Designing a minibinder against a type I restriction-modification M subunit

The binder covers a mostly helical surface on the target, a bacterial protein containing the N-terminal domain of a type I restriction-modification system subunit M. Hydrophobic side chains line this surface, with charged residues and loops around them. The binder has 89 residues in four helices.

Target: MLTGEIRSQVDSIWNAFWSGGIANPLEVMEQITYLLFIRRLDDAHTLEESKSLLLKIPMTSRVFPAGMNEKGRPYDDLRWSRFKNFAPSEMHTVVGEHVFPFLRTMGGDGSTYAHHMRDARFTIPTPSLLAKVVDMLDKVPMEDRDTKGDLYEYILGKIASAGQNGQFRTPRHLIQLIVDFHAEVTH

Starting binder: DDDLFKELIDLFIEFIKNNDDLGPKFQEILEEFSKPHFDSAEEIDKFLIKIMRELFDEMNDSDVSDEDFLFFDQMFILFIRLLRDMSRQ

Predicted starting complex, target first:
Amino acid sequence: MLTGEIRSQVDSIWNAFWSGGIANPLEVMEQITYLLFIRRLDDAHTLEESKSLLLKIPMTSRVFPAGMNEKGRPYDDLRWSRFKNFAPSEMHTVVGEHVFPFLRTMGGDGSTYAHHMRDARFTIPTPSLLAKVVDMLDKVPMEDRDTKGDLYEYILGKIASAGQNGQFRTPRHLIQLIVDFHAEVTH
Amino acid sequence: DDDLFKELIDLFIEFIKNNDDLGPKFQEILEEFSKPHFDSAEEIDKFLIKIMRELFDEMNDSDVSDEDFLFFDQMFILFIRLLRDMSRQ
């Protein structure tokens, strides 16, 4: 997939979010990043499954638990590889009512994969918008370094443009926290 | 108010300390950060964006694990959330 095609796909997603009532570029980028994280969680789970089969040992960790969640939905339905094939209405329900609540609780149970997802929020308002975004992201060959680089550089470029336009107001007291950060790292 | 920033900074520290693959480029960024005093909040925004770009580029050029990318995605989400809080009306 060429760089120009990825840019066109992401631009199409921007337009879809705008039409769907989400005009804040940071909110768009946040939602895209949650979905990429969810996809990567399933990749990690699949890798552990493959290791277990290849090495003939039990899975030592599971990203997605076996069985059903407390609402009776199979945890397997929360995996990217499963819900990407659901009809848009069911996909929206599963992602909003099952996947994001799962992300929020993973860190509380001592999981190493999602310590900082406690405040994850799903804000994509319609099934058709979610299905379009999921379809676009699924087609990105994330195994290809150049394509992955183009996607993240595009995202970072949008964030940087918002900063240059004065959309951010960083409090001065954060300067002190940055100094503490540097001292911590250098020792 | 400051909790997101402290959480993000703690995550940066944890990631750098635990990842020898980051290479000398991050050391150069950290040395730049320590030499000039930040004179404005806008320099902090640029610094955070620069760090996130450099972390991604290094990880993308290296043989890092899916766990390291999951960690990066969490840092990236906290970074975006911090910027959203700073941009609220």
């Amino acid at each position: 997939m060429l760089t120009g095609e990825i840019r066109s796909q992401v631009d199409s997603i921007w337009n879809a979010f705008w039409s769907g009532g989400i005009a804040n570029p940071l909110e768009v980028m946040e939602q895209i990043t949650y979905l990429l994280f969810i996809r990567r969680l399933d990749d990690a789970h699949t890798l552990e499954e493959s290791k277990s089969l290849l090495l003939k040992i039990p899975m030592t960790s599971r990203v997605f638990p076996a069985g059903m969640n407390e609402k009776g939905r199979p945890y397997d339905d929360l995996r990217w590889s499963r819900f990407k094939n659901f009809a848009p209405s069911e996909m929206h329900t599963v992602v909003g009512e099952h996947v994001f609540p799962f992300l929020r609780t993973m860190g509380g149970d001592g999981s190493t994969y999602a310590h900082h997802m406690r405040d994850a929020r799903f804000t994509i308002p319609t099934p058709s918008l979610l299905a379009k975004v999921v379809d676009m992201l699924d087609k990105v060959p994330m195994e290809d370094r150049d394509t992955k680089g183009d996607l993240y550089e595009y995202i970072l470029g949008k964030i940087a443009s918002a900063g240059q336009n004065g959309q951010f107001r960083t409090p001065r007291h954060l300067i002190q926290l940055i100094v503490d950060f540097h001292a911590e790292v250098t020792h | 108010d400051d909790d997101l920033f402290k959480e993000l900074i703690d995550l940066f520290i944890e990631f750098i300390k635990n990842n020898d693959d980051l290479g000398p480029k991050f050391q150069e960024i950290l040395e730049e950060f320590s030499k000039p005093h930040f004179d404005s909040a806008e320099e902090i925004d640029k610094f955070l964006i620069k760090i996130m770009r450099e972390l991604f580029d290094e990880m993308n050029d290296s043989d890092v694990s899916d766990e390291d990318f999951l960690f990066f995605d969490q840092m990236f989400i906290l970074f975006i959330r911090l910027l959203r809080d700073m941009s609220r009306q």

Every structure and binding effect here is computed, and none is measured. Each variant is made from the current lead, the best design so far, and compared with it. Three-letter names such as Arg40 belong to the target unless marked as the binder's.

Variant 1. Q: Asparagine 60 to lysine changes a helix 3 residue that hydrogen-bonds with Arg145. Is the predicted result better, worse or a tie? A: Worse. Lysine forms salt bridges with Asp150 and Glu153, but the Arg145 bonds at this position go, as does the bridge from the binder's Arg53 to Glu153. The new pairs apparently do not repay those losses.

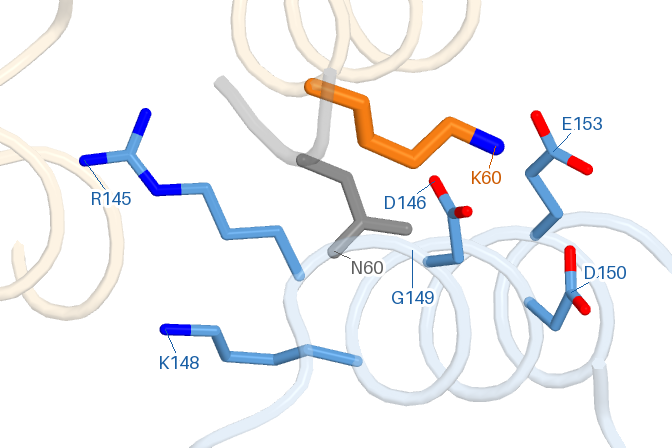
Asparagine 60 to lysine near Arg145, Asp150 and Glu153, with the old side chain gray, the new one orange and target residues blue. In every panel, a dashed line is a polar contact in that particular model; a bond that most other predictions lack is treated as absent in the text.

Variant 2. Q: Aspartate 73, in helix 4, touches Phe37, pairs with Arg40 and hydrogen-bonds to Tyr152. With aspartate 73 to glutamate, is the binder predicted to hold on as well? A: Yes, and even better, so this becomes the lead. The partners stay the same, and the longer acid may reach them more comfortably.

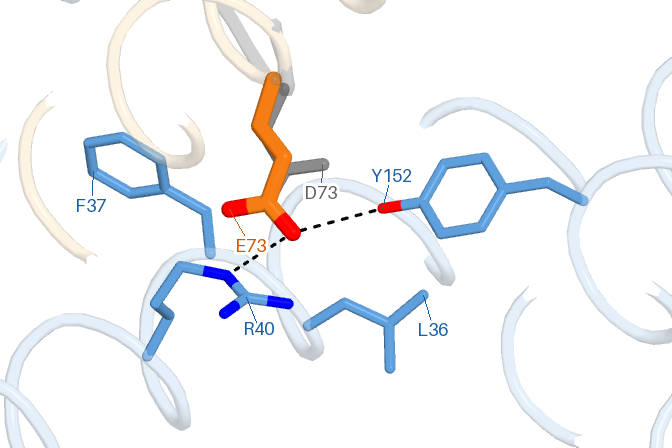
Aspartate 73 to glutamate beside Phe37, Arg40 and Tyr152.

Variant 3. Q: Take phenylalanine 33 to tyrosine, leucine 78 to glutamine and serine 87 to glutamine. The old residues meet His182, His116 and Phe168, respectively. Is this a better binder in the model? A: Yes, and all three mutations carry forward. Tyrosine has no lasting target contact, and glutamine 78 only grazes His116. Glutamine 87 keeps Phe168, adds Leu26 and hydrogen-bonds to Asn24, a plausible but unisolated source of the gain.

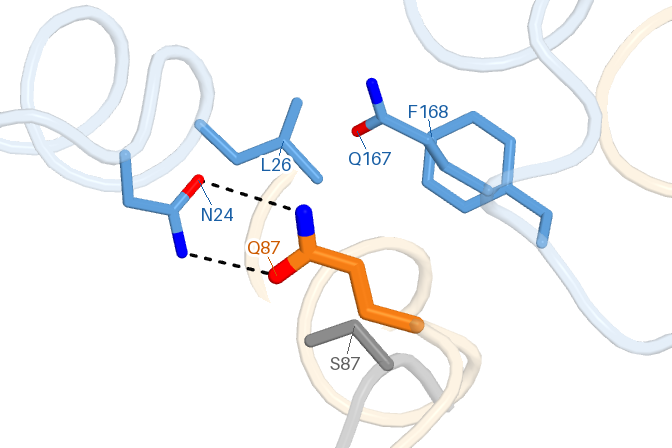
Serine 87 to glutamine near Asn24, Leu26 and Phe168.

Variant 4. Q: Isoleucine 77 to valine alters a helix 4 residue resting against Thr33, Tyr34 and Met117. Is predicted binding stronger or weaker? A: Weaker. Valine keeps those neighbours but, being a carbon smaller, probably fills the space less snugly.

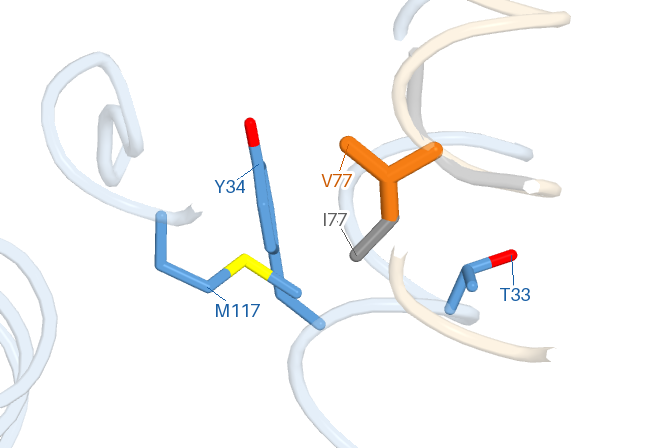
Isoleucine 77 to valine among Thr33, Tyr34 and Met117.

Variant 5. Q: Isoleucine 49 to tryptophan, in helix 3 against Ile159 and Ala160, comes with glutamine 87 to serine, beside Asn24, Leu26 and Phe168. Is the modelled binder better, worse or equivalent? A: Much worse. Tryptophan adds Leu156, while serine keeps only Phe168. Crowding at 49, the lost reach at 87, or both could be responsible.

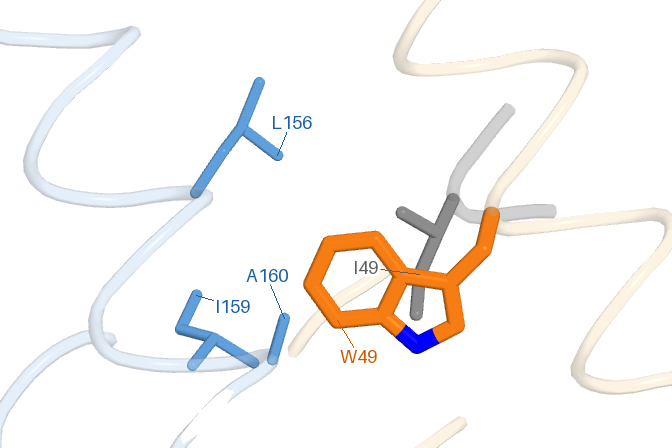
Isoleucine 49 to tryptophan against Leu156, Ile159 and Ala160.

Variant 6. Q: Aspartate 66, in helix 4, touches Ala44 and forms a salt bridge with Arg40. Does predicted binding drop with aspartate 66 to arginine? A: Yes, steeply, and the model finds no reliable placement for the binder. The likely cause is an attraction to Arg40 turned into repulsion.

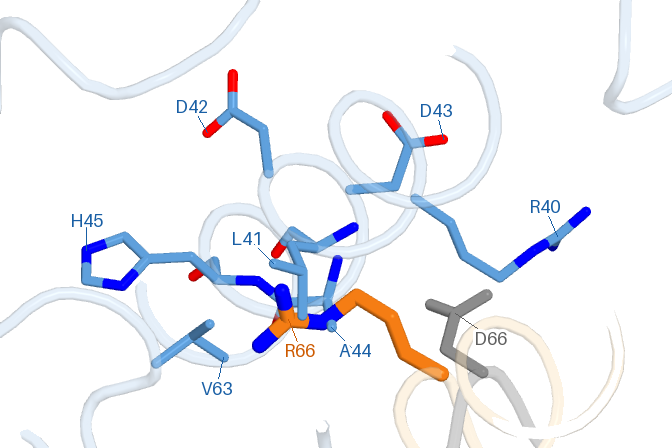
Aspartate 66 to arginine, overlaid on the earlier design's pose, near Arg40 and Ala44.

Variant 7. Q: Glutamine 74 to asparagine and isoleucine 80 to histidine both fall in helix 4. The glutamine touches Phe37 and Met117 and bonds to the His116 backbone; the isoleucine contacts Leu26, Met29, Glu30 and Ile159. Is the prediction better, worse or a tie? A: Far worse, with no dependable bound arrangement. Asparagine may fall short of the backbone, and polar histidine may suit its largely greasy surroundings poorly.

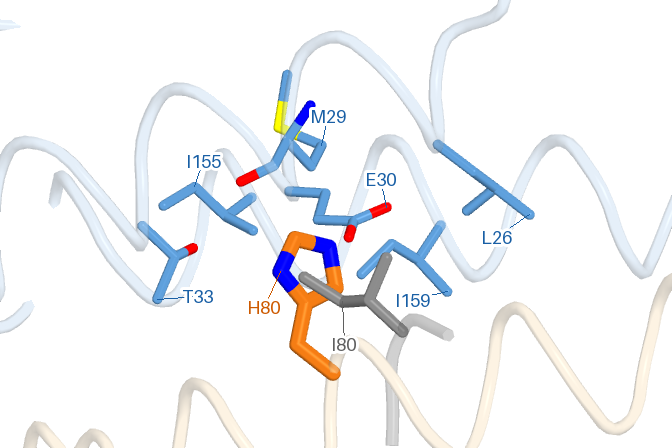
Isoleucine 80 to histidine, overlaid on the earlier design's pose, near Leu26, Met29 and Ile159.

Variant 8. Q: Isoleucine 13, in helix 1, lies on Phe181; isoleucine 44, in helix 3, touches Thr170, Leu174, Ile175 and Ile178. After isoleucine 13 to arginine and isoleucine 44 to leucine, is the modelled grip as good? A: Yes, and better still, making this the lead. Arginine forms a salt bridge with Glu184, while leucine keeps only Ile178. The charge pair may explain the gain, though neither mutation is tested alone.

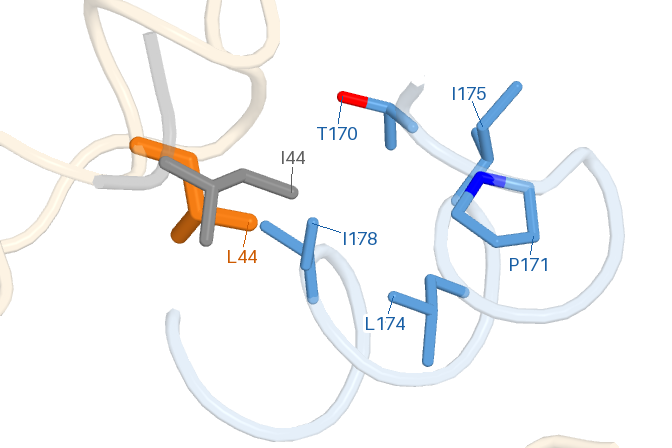
Isoleucine 44 to leucine near Thr170, Leu174, Ile175 and Ile178.

Variant 9. Q: Consider glutamine 78 to leucine and arginine 84 to isoleucine, in helix 4. The glutamine has no regular target partner; the arginine pairs with Glu27 and Glu30. Does the model make this a better binder? A: No, a much poorer one. Leucine regains His116, and isoleucine touches Leu26 and Glu30. The vanished salt bridges are the likelier cost.

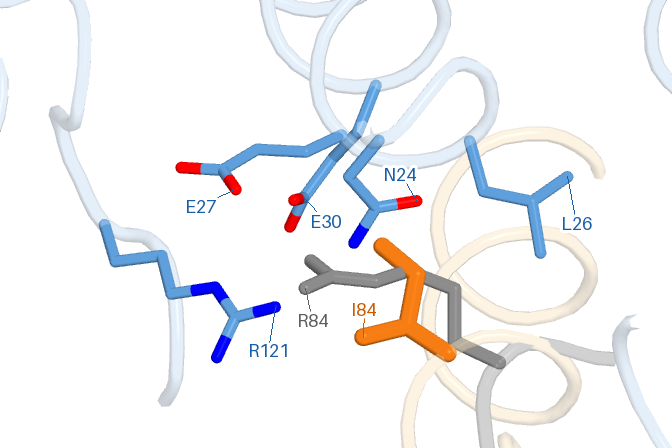
Arginine 84 to isoleucine near Leu26, Glu27 and Glu30.

Variant 10. Q: Aspartate 10 to glutamate and methionine 52 to leucine change residues without consistent target contacts. They accompany glutamine 74 to valine, whose old side chain bonds to the backbone of Tyr113, His115 and His116. Is predicted binding stronger or weaker? A: Weaker. Glutamate reaches His116, and leucine stays off the target. Valine touches Phe37, Tyr113 and Met117 but cannot make the backbone bonds, which may account for the decline.

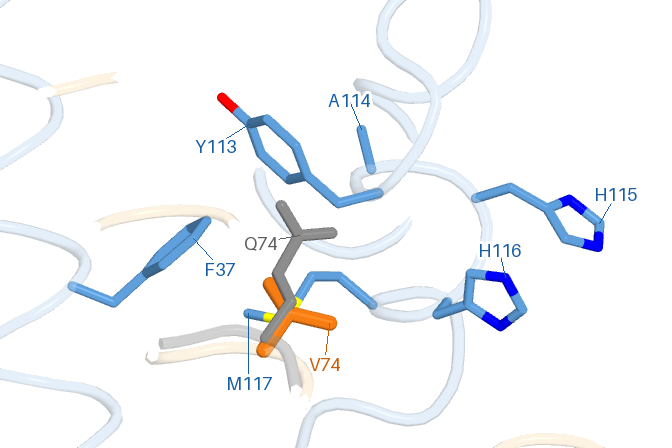
Glutamine 74 to valine beside Phe37 and the Tyr113 to Met117 loop.

Variant 11. Q: Leucine 11 to tyrosine, in helix 1 against His116, joins aspartate 66 to tyrosine, opposite Arg40 and Ala44. Is the computed binder better, worse or equivalent? A: Far worse, and its position on the target is uncertain. As in variant 6, Arg40 loses an acidic partner, although either bulky ring could also interfere.

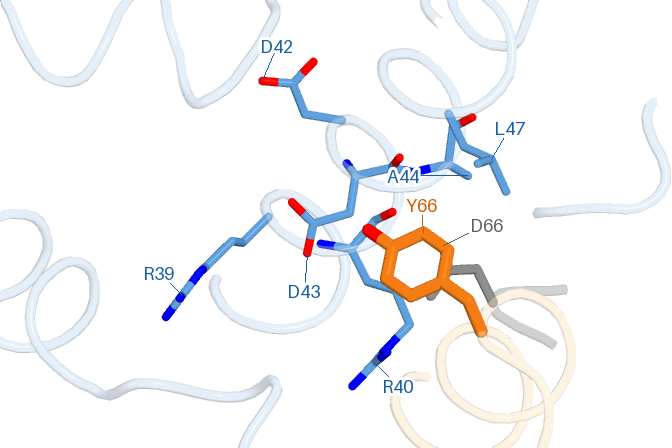
Aspartate 66 to tyrosine, overlaid on the earlier design's pose, near Arg40 and Ala44.

Variant 12. Q: Leucine 30, in helix 2, rests on Phe181 and Val185. Does leucine 30 to isoleucine lower predicted binding? A: No, it holds about steady, and the lead is unchanged. Isoleucine keeps both contacts, suggesting that either shape fits.

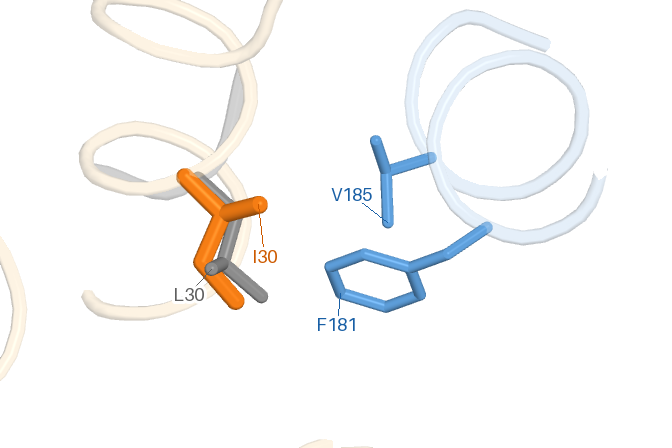
Leucine 30 to isoleucine against Phe181 and Val185.

Variant 13. Q: Combine phenylalanine 56 to valine, isoleucine 80 to leucine and arginine 84 to isoleucine. The helix 3 phenylalanine covers Lys148, Gly149 and Tyr152, the isoleucine sits by Leu26, Met29, Glu30 and Ile159, and the arginine pairs with Glu27 and Glu30. Is the forecast better, worse or a tie? A: Much worse. The binder shifts, valine meets Tyr152, Glu153 and Leu156, and leucine keeps the old neighbours. Losing the ring at 56 and, again, the bridges at 84 may both contribute.

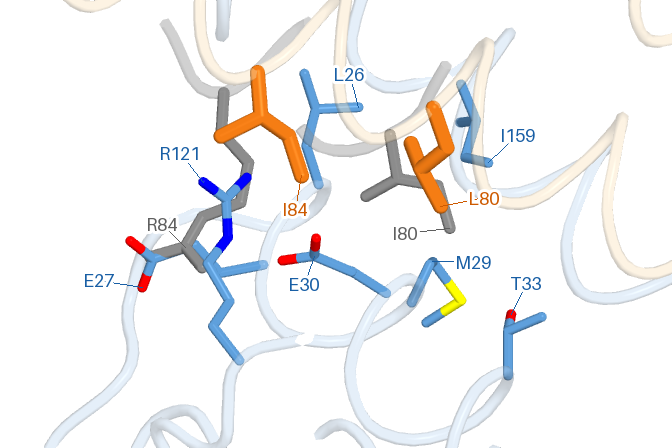
Isoleucine 80 to leucine and arginine 84 to isoleucine near Leu26, Glu27, Glu30 and Ile159.

Variant 14. Q: Proline 36 to alanine, in a loop touching His182, comes with glutamate 73 to leucine, by Phe37, Arg40 and Tyr152, and isoleucine 80 to leucine, by Met29 and Ile159. Is the binder expected to hold on as well? A: No, far less well, and no trustworthy complex emerges. Leucine 73 can neither pair with Arg40 nor bond to Tyr152, making it a suspect.

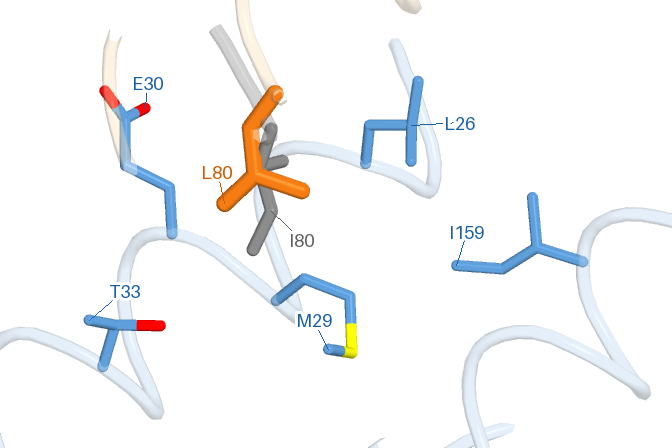
Isoleucine 80 to leucine near Leu26, Met29 and Ile159.

Variant 15. Q: Glutamate 7, in helix 1, sits near the like-charged Asp119, and methionine 52, in helix 3, has no stable target contact. Do glutamate 7 to serine and methionine 52 to leucine give a better predicted binder? A: No, a far poorer one. Serine removes the like-charge pairing and hydrogen-bonds to His116, while leucine gains no partner. These contacts do not explain the loss.

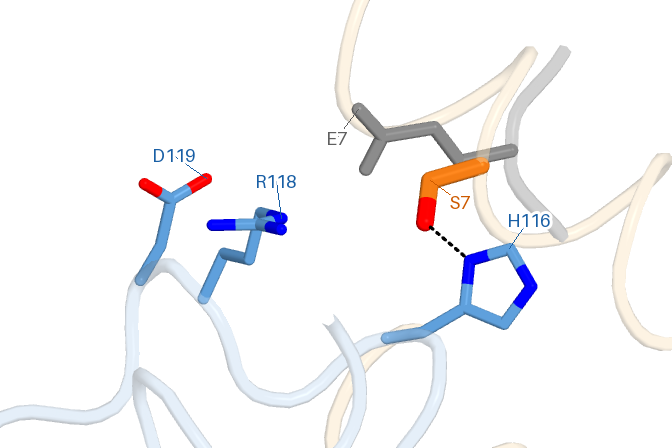
Glutamate 7 to serine near His116, Arg118 and Asp119.

Variant 16. Q: Now glutamate 7 to serine, near Asp119, accompanies phenylalanine 76 to methionine. This helix 4 ring nestles among Thr33, Tyr152, Ile155, Leu156 and Ile159. Is modelled binding stronger or weaker? A: Much weaker. Serine again bonds to His116, and methionine keeps only Leu156. An underfilled pocket is plausible, but serine 7 also appears in the previous setback and may share the blame.

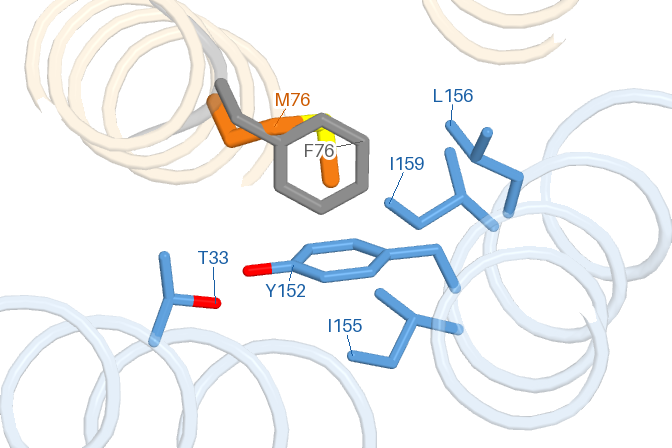
Phenylalanine 76 to methionine among Thr33, Tyr152, Ile155, Leu156 and Ile159.

Variant 17. Q: Aspartate 1 to histidine changes a terminal residue with no fixed target partner. Phenylalanine 69 to tryptophan changes a helix 4 ring against Arg40, Lys148 and Tyr152. Is the predicted binder better, worse or equivalent? A: Worse. Histidine reaches Pro171, while tryptophan keeps Arg40 and Lys148 but leaves Tyr152, perhaps because the larger ring fits less well.

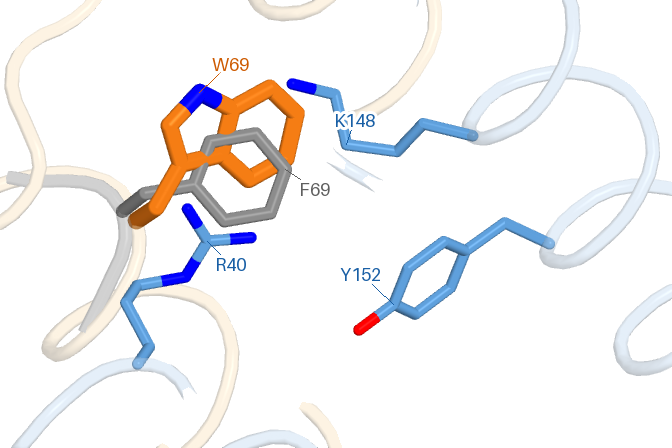
Phenylalanine 69 to tryptophan near Arg40, Lys148 and Tyr152.

Variant 18. Q: Take leucine 11 to phenylalanine, glutamate 73 to leucine and methionine 86 to valine. The leucine touches His116, the glutamate engages Arg40 and Tyr152, and the helix 4 methionine meets Phe168 and the Arg169 backbone. Does predicted binding drop? A: Yes, sharply, with no convincing docked structure. The echo of variant 14 points to the lost acid at 73, without isolating it.

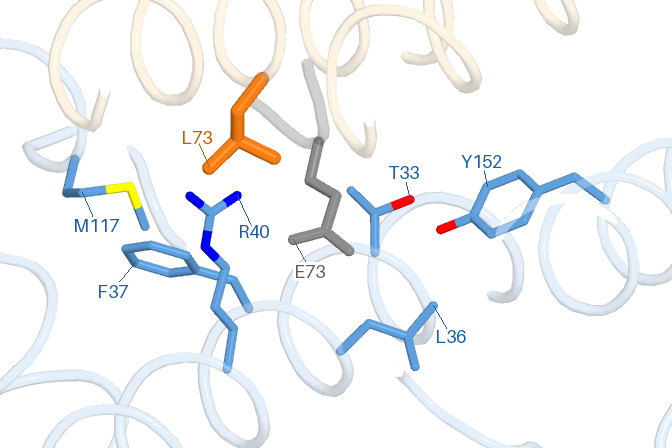
Glutamate 73 to leucine near Phe37, Arg40 and Tyr152.

The best design is variant 8, predicted to bind far better than the start, with a confidently modelled interface. It carries arginine 13, tyrosine 33, leucine 44, glutamate 73, glutamine 78 and glutamine 87.

Final binder: DDDLFKELIDLFREFIKNNDDLGPKFQEILEEYSKPHFDSAEELDKFLIKIMRELFDEMNDSDVSDEDFLFFEQMFIQFIRLLRDMQRQ

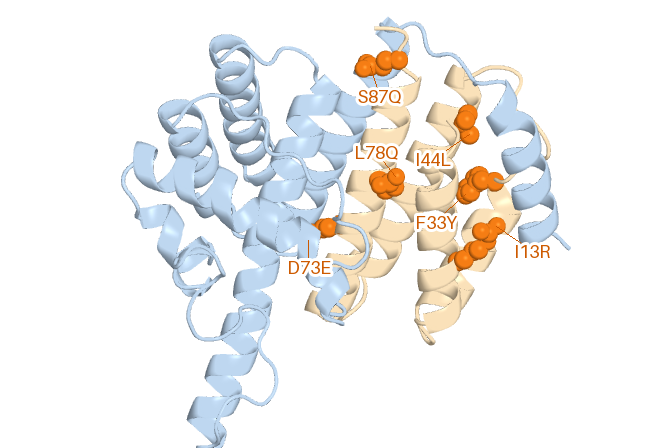
The final complex, with the target pale blue, the binder pale orange and side chains that differ from the start as orange spheres.

The predictions favor an interface carried mainly by the binder's helix 4. Single mutations give the clearest lessons: aspartate 66 and glutamate 73 facing Arg40, isoleucine 77 against Thr33, Tyr34 and Met117, and asparagine 60 beside Arg145. Position 30 accepts leucine or isoleucine.

Combined mutations suggest, less firmly, keeping phenylalanines 56, 69 and 76 around Tyr152, and isoleucines 49 and 80 against Ile159. They also favor glutamine 74 for the His116 loop, glutamine 87 for Asn24, arginine 84 for Glu27 and Glu30, and arginine 13 for Glu184.

In these models, the changes to avoid are stripping the acids from around Arg40, replacing bonded polar residues with hydrophobic ones, and shrinking or enlarging well-seated hydrophobic side chains. A new contact alone does not assure stronger predicted binding.